Designing a minibinder against a HigA family antidote protein

This site poses a problem of mixed chemistry: hydrophobic side chains lie among charged residues, asparagines and exposed backbone. A binder has to cover the greasy patches while finding partners for the polar groups it shields from water. The target is the HigA family addiction module antidote protein of Alphaproteobacteria bacterium MarineAlpha3_Bin3, and the 78-residue binder meets it with two helices and their connecting loop.

Target sequence: MDIFSRDVPPTHPGVILAEALENMNLKIMPAASLLGTSRQTLHKIIRGDAPITPPMALKIGTLCGNGPNLWINMQTNHDLWHEARRMRREIEGIEKAVAAR

Starting binder: MEEEEEDEEEEERRRKFAKRIIKAIKEFKSLGNPDEDIKQLIKLFKRFFPPDSEFFKELVKTLISLGLEDILEEVMAE

Backbone model:
Amino acid sequence: MDIFSRDVPPTHPGVILAEALENMNLKIMPAASLLGTSRQTLHKIIRGDAPITPPMALKIGTLCGNGPNLWINMQTNHDLWHEARRMRREIEGIEKAVAAR
Amino acid sequence: MEEEEEDEEEEERRRKFAKRIIKAIKEFKSLGNPDEDIKQLIKLFKRFFPPDSEFFKELVKTLISLGLEDILEEVMAE
């Protein structure tokens, strides 16, 4: 199944992060402090309203012990799902142009 | 008692988390993410769930069903 045919969004990395923090018994303020960010920014990431950037992925991956690539790739999967819906007509236009060559 | 209630809530949080990670593993496989991404989900799981737990047994069953037992062995060897 590719990203265009999936009907539901992939899991947002913020959901995994929030649950990891809960299971570490880390409240939002100590977690934000450890991650070098504000409580507001961390809340946005957890809600899916701000992306996990490469610098933040490095910090989160270190905090959780699993490295940065999971966090970046979950963010990418989620973003691609949304962009595929938003940009459908533009992508179809490119596909038609390529096929005509 | 309060201790029993806290233990039940903690156990439910752990069960929810375990199932969330397993769901993400299945999503990564279905979306064609590299096995390396799945390895990092297994590392995350290993941090929170000991190998002798019922949650870890569920992870193992899932990984076998997806043909990923070798990736599990790599994580456990590290």

All structures and outcomes here are predictions from a model, plausible but untested by experiment. Each candidate adds mutations to the reference, the best binder so far, which is initially the starting design.

1. Changing arginine 20 to histidine is predicted to be neutral, so the reference stays. In the binder's first helix, histidine trades a salt bridge to target Glu19 for a hydrogen bond, still touching target Val15 but no longer Ile16. A full positive charge seems dispensable here.

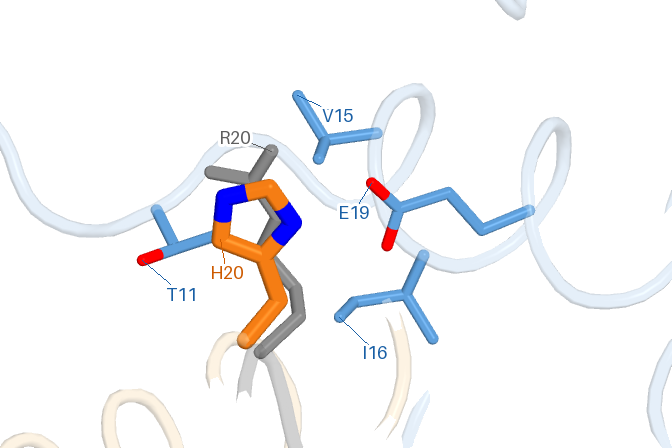
Arginine 20 to histidine near target Val15, Ile16 and Glu19, with the old side chain gray, the new one orange and target residues blue. The close-ups each come from a single predicted structure, whose polar contacts are dashed; the text counts only contacts that most of the models share.

2. Phenylalanine 28 to tyrosine, with phenylalanine 48 to glutamate, gives a far poorer predicted binder. Tyr28, in the first helix, hydrogen-bonds to the target backbone but leaves target Leu70. Glu48, in the second, gives up packing against target Ala20, Asn23 and Met24. Lost hydrophobic contact at either position could be responsible.

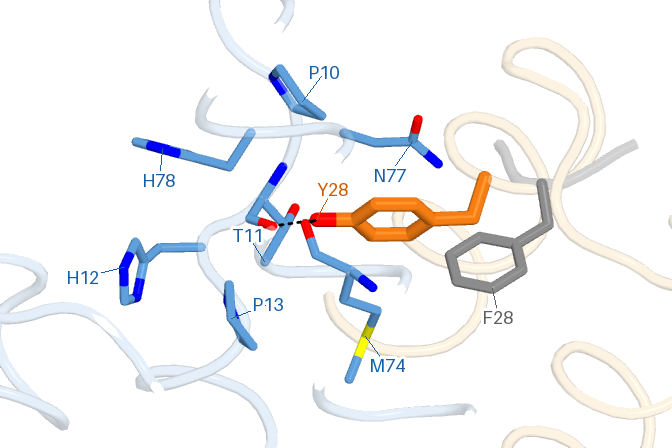
Phenylalanine 28 to tyrosine near target Pro10, Thr11, Met74 and Asn77.

3. Mutating aspartate 37 to alanine is predicted to be beneficial, and this candidate becomes the reference. The second-helix aspartate hydrogen-bonds to target Asn73, whereas alanine rests against target Asn69 and Asn73. Binder Asn33 takes over the bond to Asn73, so the interface may shed an awkwardly placed charge while keeping that amide satisfied.

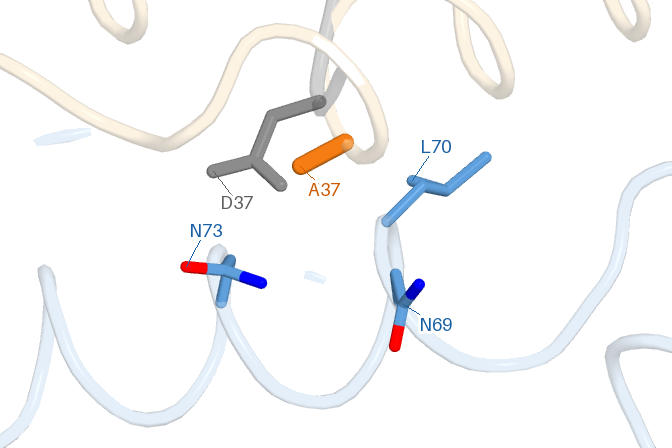
Aspartate 37 to alanine beside target Asn69, Leu70 and Asn73.

4. Together, phenylalanine 17 to leucine and asparagine 33 to arginine are predicted to be strongly deleterious. Leu17, in the first helix, retains the ring's contacts with target Glu19, Ala20 and Asn23. In the loop, Arg33 bonds to target Asn77 but loses Asn73. The contacts cast suspicion on the loop, although this pair cannot settle the matter.

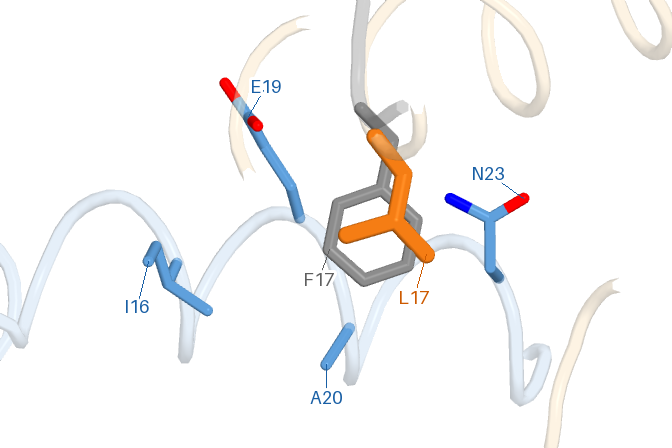
Phenylalanine 17 to leucine near target Glu19, Ala20 and Asn23.

5. Asparagine 33 to arginine alone yields a far poorer predicted binder. Hydrogen bonds to target Asn73 and Asn77 give way to glancing contact, suggesting that a short amide fits where a long cation does not. This mutation could account for the previous result, leaving the effect of Leu17 unknown.

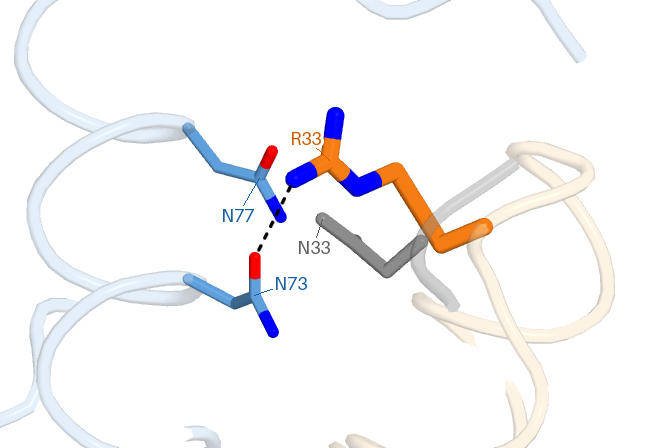
Asparagine 33 to arginine beside target Asn73 and Asn77.

6. The candidate combining arginine 20 to histidine with alanine 24 to valine is a better predicted binder, and both mutations carry forward. His20 again bonds to target Glu19. A helical turn away, Ala24 only grazes target Met74, while valine packs against target Thr11, Ile16 and Met74. Since histidine alone is neutral in candidate 1, the gain probably comes from valine filling spare room.

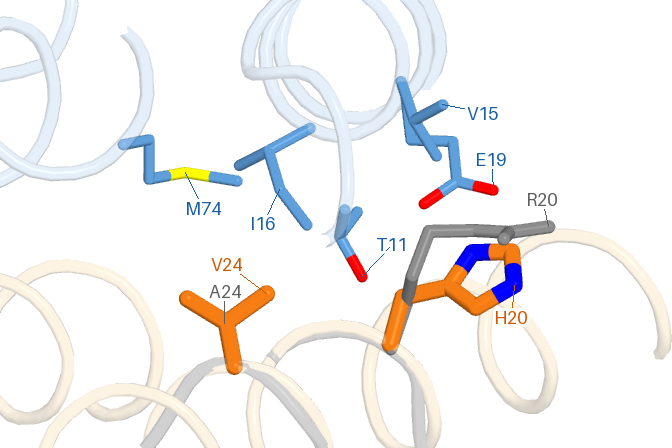
Arginine 20 to histidine and alanine 24 to valine near target Thr11, Ile16, Glu19 and Met74.

7. Pairing leucine 31 to glycine with lysine 43 to arginine is predicted to be strongly deleterious. Glycine removes the first helix's packing against target Ile3, Pro10 and Asn77, and may also loosen that helix. Arg43, in the second helix, gains a hydrogen bond to the backbone of target Asn66, making the missing leucine the likelier cause.

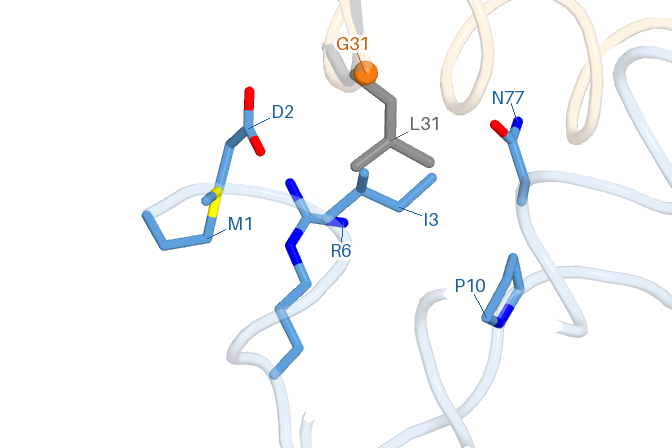
Leucine 31 to glycine near target Ile3, Pro10 and Asn77.

8. With asparagine 33 to arginine and glutamine 40 to glycine, the candidate is a far poorer predicted binder. Arg33 has no lasting hold on the target. Gly40, in the second helix, loses glutamine's side-chain contacts with target Asn66, Gly67, Asn69 and Leu70, keeping only a backbone hydrogen bond to Asn66. Candidate 5 suggests that arginine alone could explain the drop.

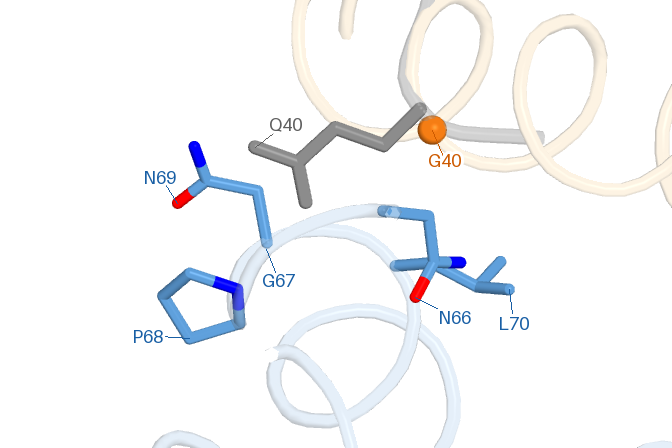
Glutamine 40 to glycine beside target Asn66 through Leu70.

9. Arginine 14 to lysine plus glutamine 40 to glycine is predicted to be neutral, and neither is kept. Either residue at first-helix position 14 merely brushes target Asn23. Glycine sheds the same contacts as before, so Gln40 apparently contributes less than its many contacts imply, which points again to Arg33 in candidate 8.

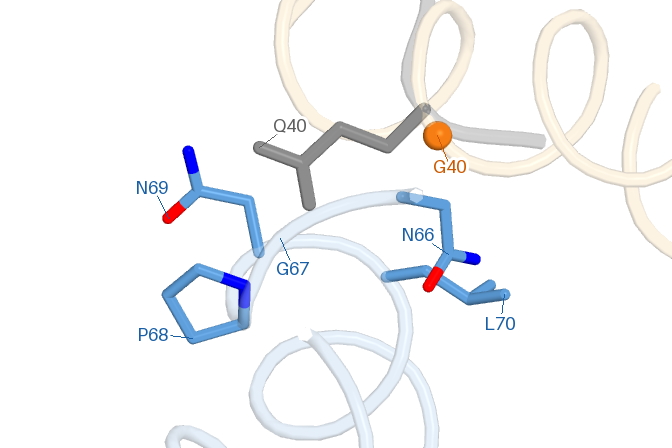
Glutamine 40 to glycine near target Asn66, Gly67, Asn69 and Leu70.

10. Combining phenylalanine 28 to tyrosine with arginine 47 to valine produces a far poorer predicted binder. Tyr28 bonds to target Asn77 but leaves Leu70 and Asn73. In the second helix, valine cannot replace arginine's hydrogen bonds to the backbone of target Leu63 and Cys64. Both losses are plausible causes, and neither is tested separately.

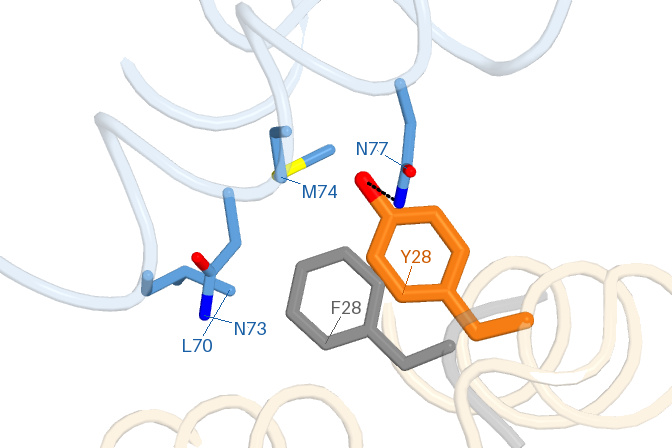
Phenylalanine 28 to tyrosine among target Leu70, Asn73, Met74 and Asn77.

11. Glutamine 40 to glycine and lysine 43 to arginine are jointly predicted to be neutral, leaving the reference unchanged. Gly40 keeps just its backbone bond to target Asn66, against which Arg43 packs more fully than lysine does. Tolerance of Arg43 here supports attributing candidate 7's result to the loss of binder Leu31.

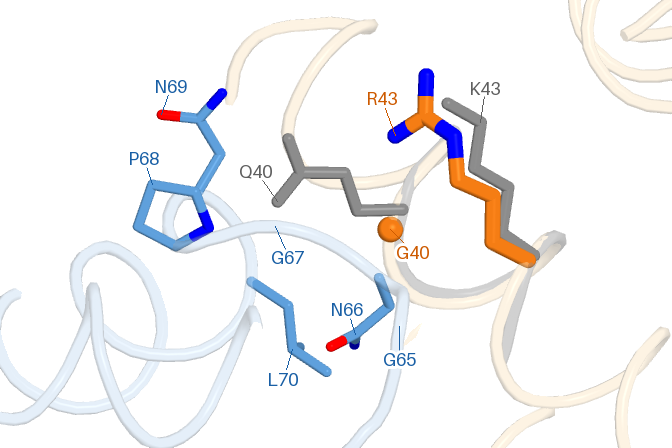
Glutamine 40 to glycine and lysine 43 to arginine along target Gly65 through Leu70.

12. Changing lysine 16 to proline and phenylalanine 17 to serine is predicted to be strongly deleterious. Pro16 still touches target Glu19, but proline lacks a backbone amide hydrogen and may distort the first helix. Ser17 abandons the ring's packing against target Glu19, Ala20 and Asn23. Either effect could dominate.

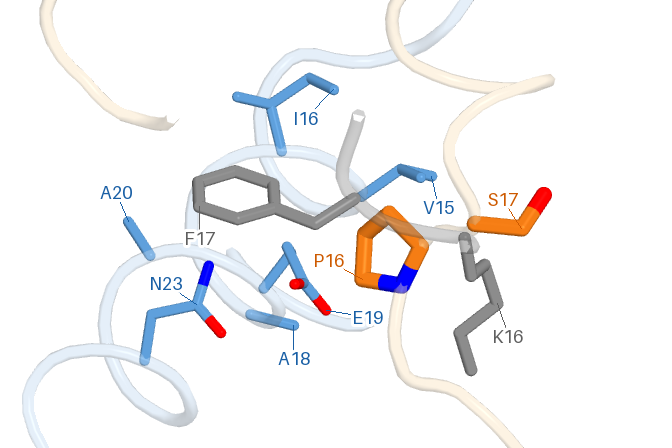
Lysine 16 to proline and phenylalanine 17 to serine near target Glu19, Ala20 and Asn23.

13. Phenylalanine 17 to lysine, alongside histidine 20 to glutamate, makes a poorer predicted binder. Lys17 gains a salt bridge to target Glu22 but leaves Ala20 and Asn23. Glu20 loses the hydrogen bond to target Glu19 and puts like charges together. The new bridge apparently cannot offset the lost packing, the repulsion, or both.

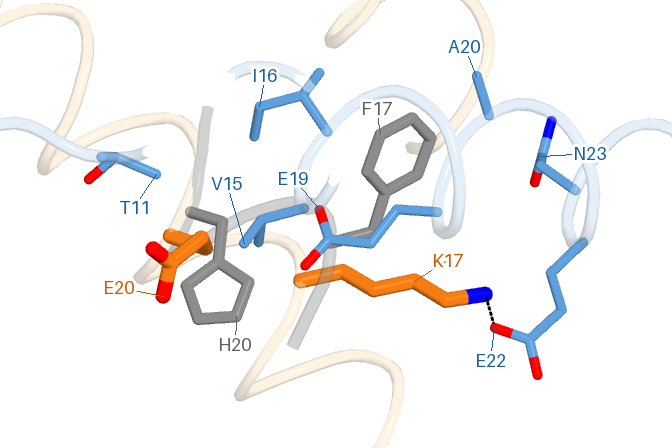
Phenylalanine 17 to lysine and histidine 20 to glutamate near target Glu19, Ala20, Glu22 and Asn23.

14. For arginine 14 to lysine with lysine 43 to arginine, the predicted effect is neutral, and the reference stands. Both swaps preserve charge. Lys14 stays at the fringe by target Asn23, while Arg43 adds a hydrogen bond to the backbone of target Asn66 without evident benefit.

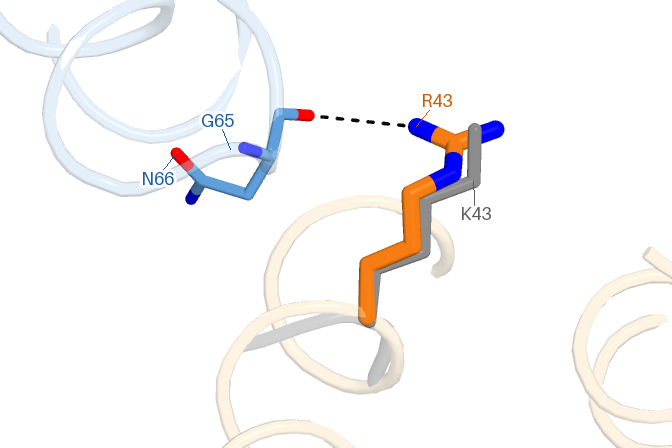
Lysine 43 to arginine beside target Gly65 and Asn66.

15. Arginine 14 to lysine with leucine 41 to alanine is predicted to be beneficial, and both enter the reference. Lys14 still only skims target Asn23. In the second helix, Ala41 largely withdraws from target Leu70, while binder Lys43 and Leu44 gain packing against target Asn66 and Trp71, respectively. Lys14 appears in two neutral pairs, so alanine is the likelier contributor. It may let the helix settle differently, though the contacts do not clearly explain the gain.

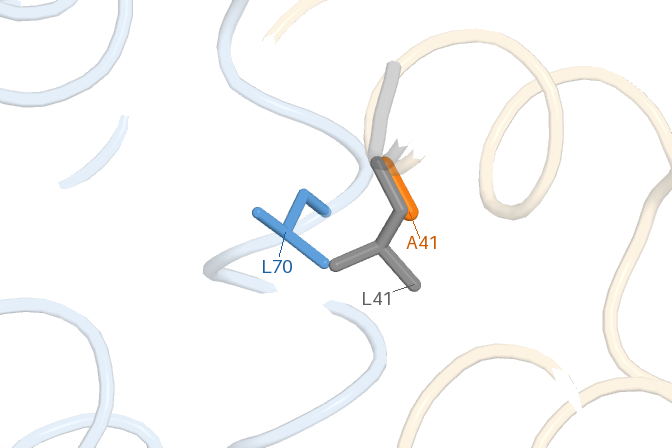
Leucine 41 to alanine beside target Leu70.

16. On this reference, glutamine 40 to glycine with lysine 43 to arginine is predicted to be neutral and is not adopted. Gly40 loses glutamine's packing and its bonds to the backbone of target Asn69 and Leu70, while Arg43 lies against target Asn66 as lysine does. These positions again look permissive.

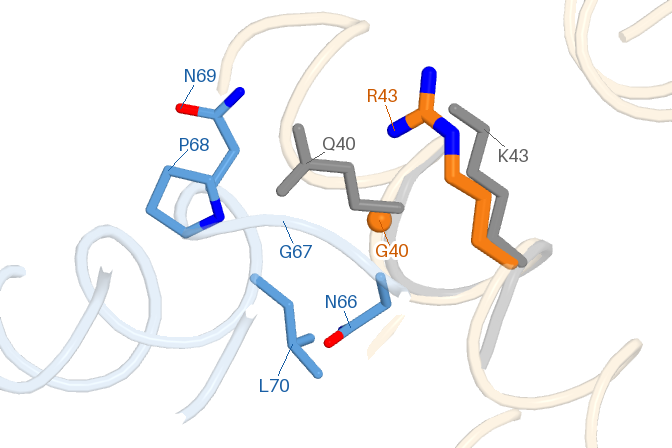
Glutamine 40 to glycine and lysine 43 to arginine near target Asn66 through Leu70.

17. A candidate carrying leucine 31 to glycine and asparagine 33 to arginine is a poorer predicted binder. Gly31 loses packing against target Ile3 and Asn77. Arg33 touches target Asn73 and Asn77 but bonds only to the latter, and binder Glu27 loses its salt bridge to target Arg6. The result fits the earlier sensitivity in and around the binder's loop.

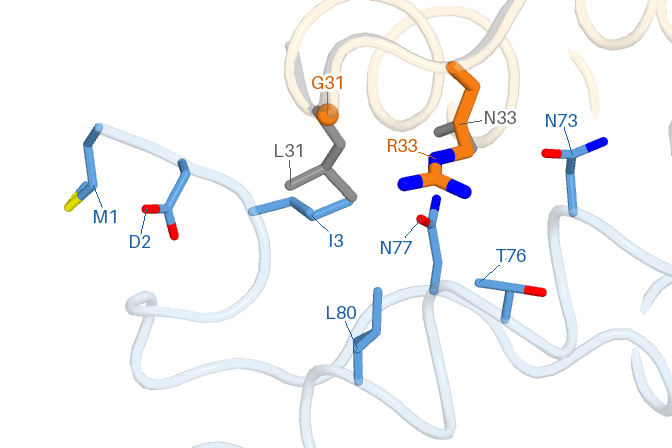
Leucine 31 to glycine and asparagine 33 to arginine near target Ile3, Asn73 and Asn77.

The best design overall is candidate 15, a far better predicted binder than the start, with a confidently modelled interface. It carries arginine 14 to lysine, arginine 20 to histidine, alanine 24 to valine, aspartate 37 to alanine and leucine 41 to alanine.

Final binder: MEEEEEDEEEEERKRKFAKHIIKVIKEFKSLGNPDEAIKQAIKLFKRFFPPDSEFFKELVKTLISLGLEDILEEVMAE

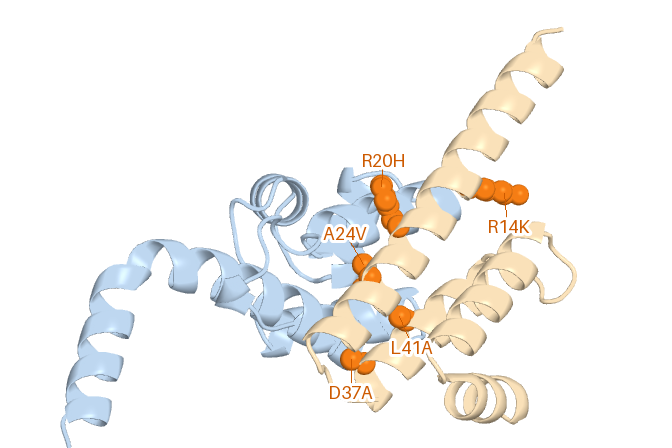
The final complex, with the target pale blue, the binder pale orange and side chains that differ from the start as orange spheres.

Against this target, the predictions favor a hydrophobic stripe along the binder's first helix: Phe17 on target Ala20 and Asn23, Val24 on target Ile16 and Met74, Phe28 on target Leu70 and Met74, and Leu31 on target Ile3. On the second helix, they favor small alanines at 37 and probably 41, with Phe48 covering target Met24. Much of this evidence comes from paired mutations, so individual contributions remain uncertain.

The preferred polar contacts are closely matched in reach and chemistry. The clearest is binder Asn33, whose short amide bridges target Asn73 and Asn77. Histidine or arginine at binder position 20 suits target Glu19, and binder Arg47 donates hydrogen bonds to the backbone of target Leu63 and Cys64. Binder Glu27 engages target Arg6 and Thr11, though it is never varied. Binder positions 14 and 43 appear to accept either lysine or arginine, and 40 tolerates glycine.

The predictions argue most directly against arginine at binder position 33. Less certainly, they disfavor glycine at 31, proline at 16, serine or lysine at 17, glutamate at 20 or 48, tyrosine at 28 and valine at 47.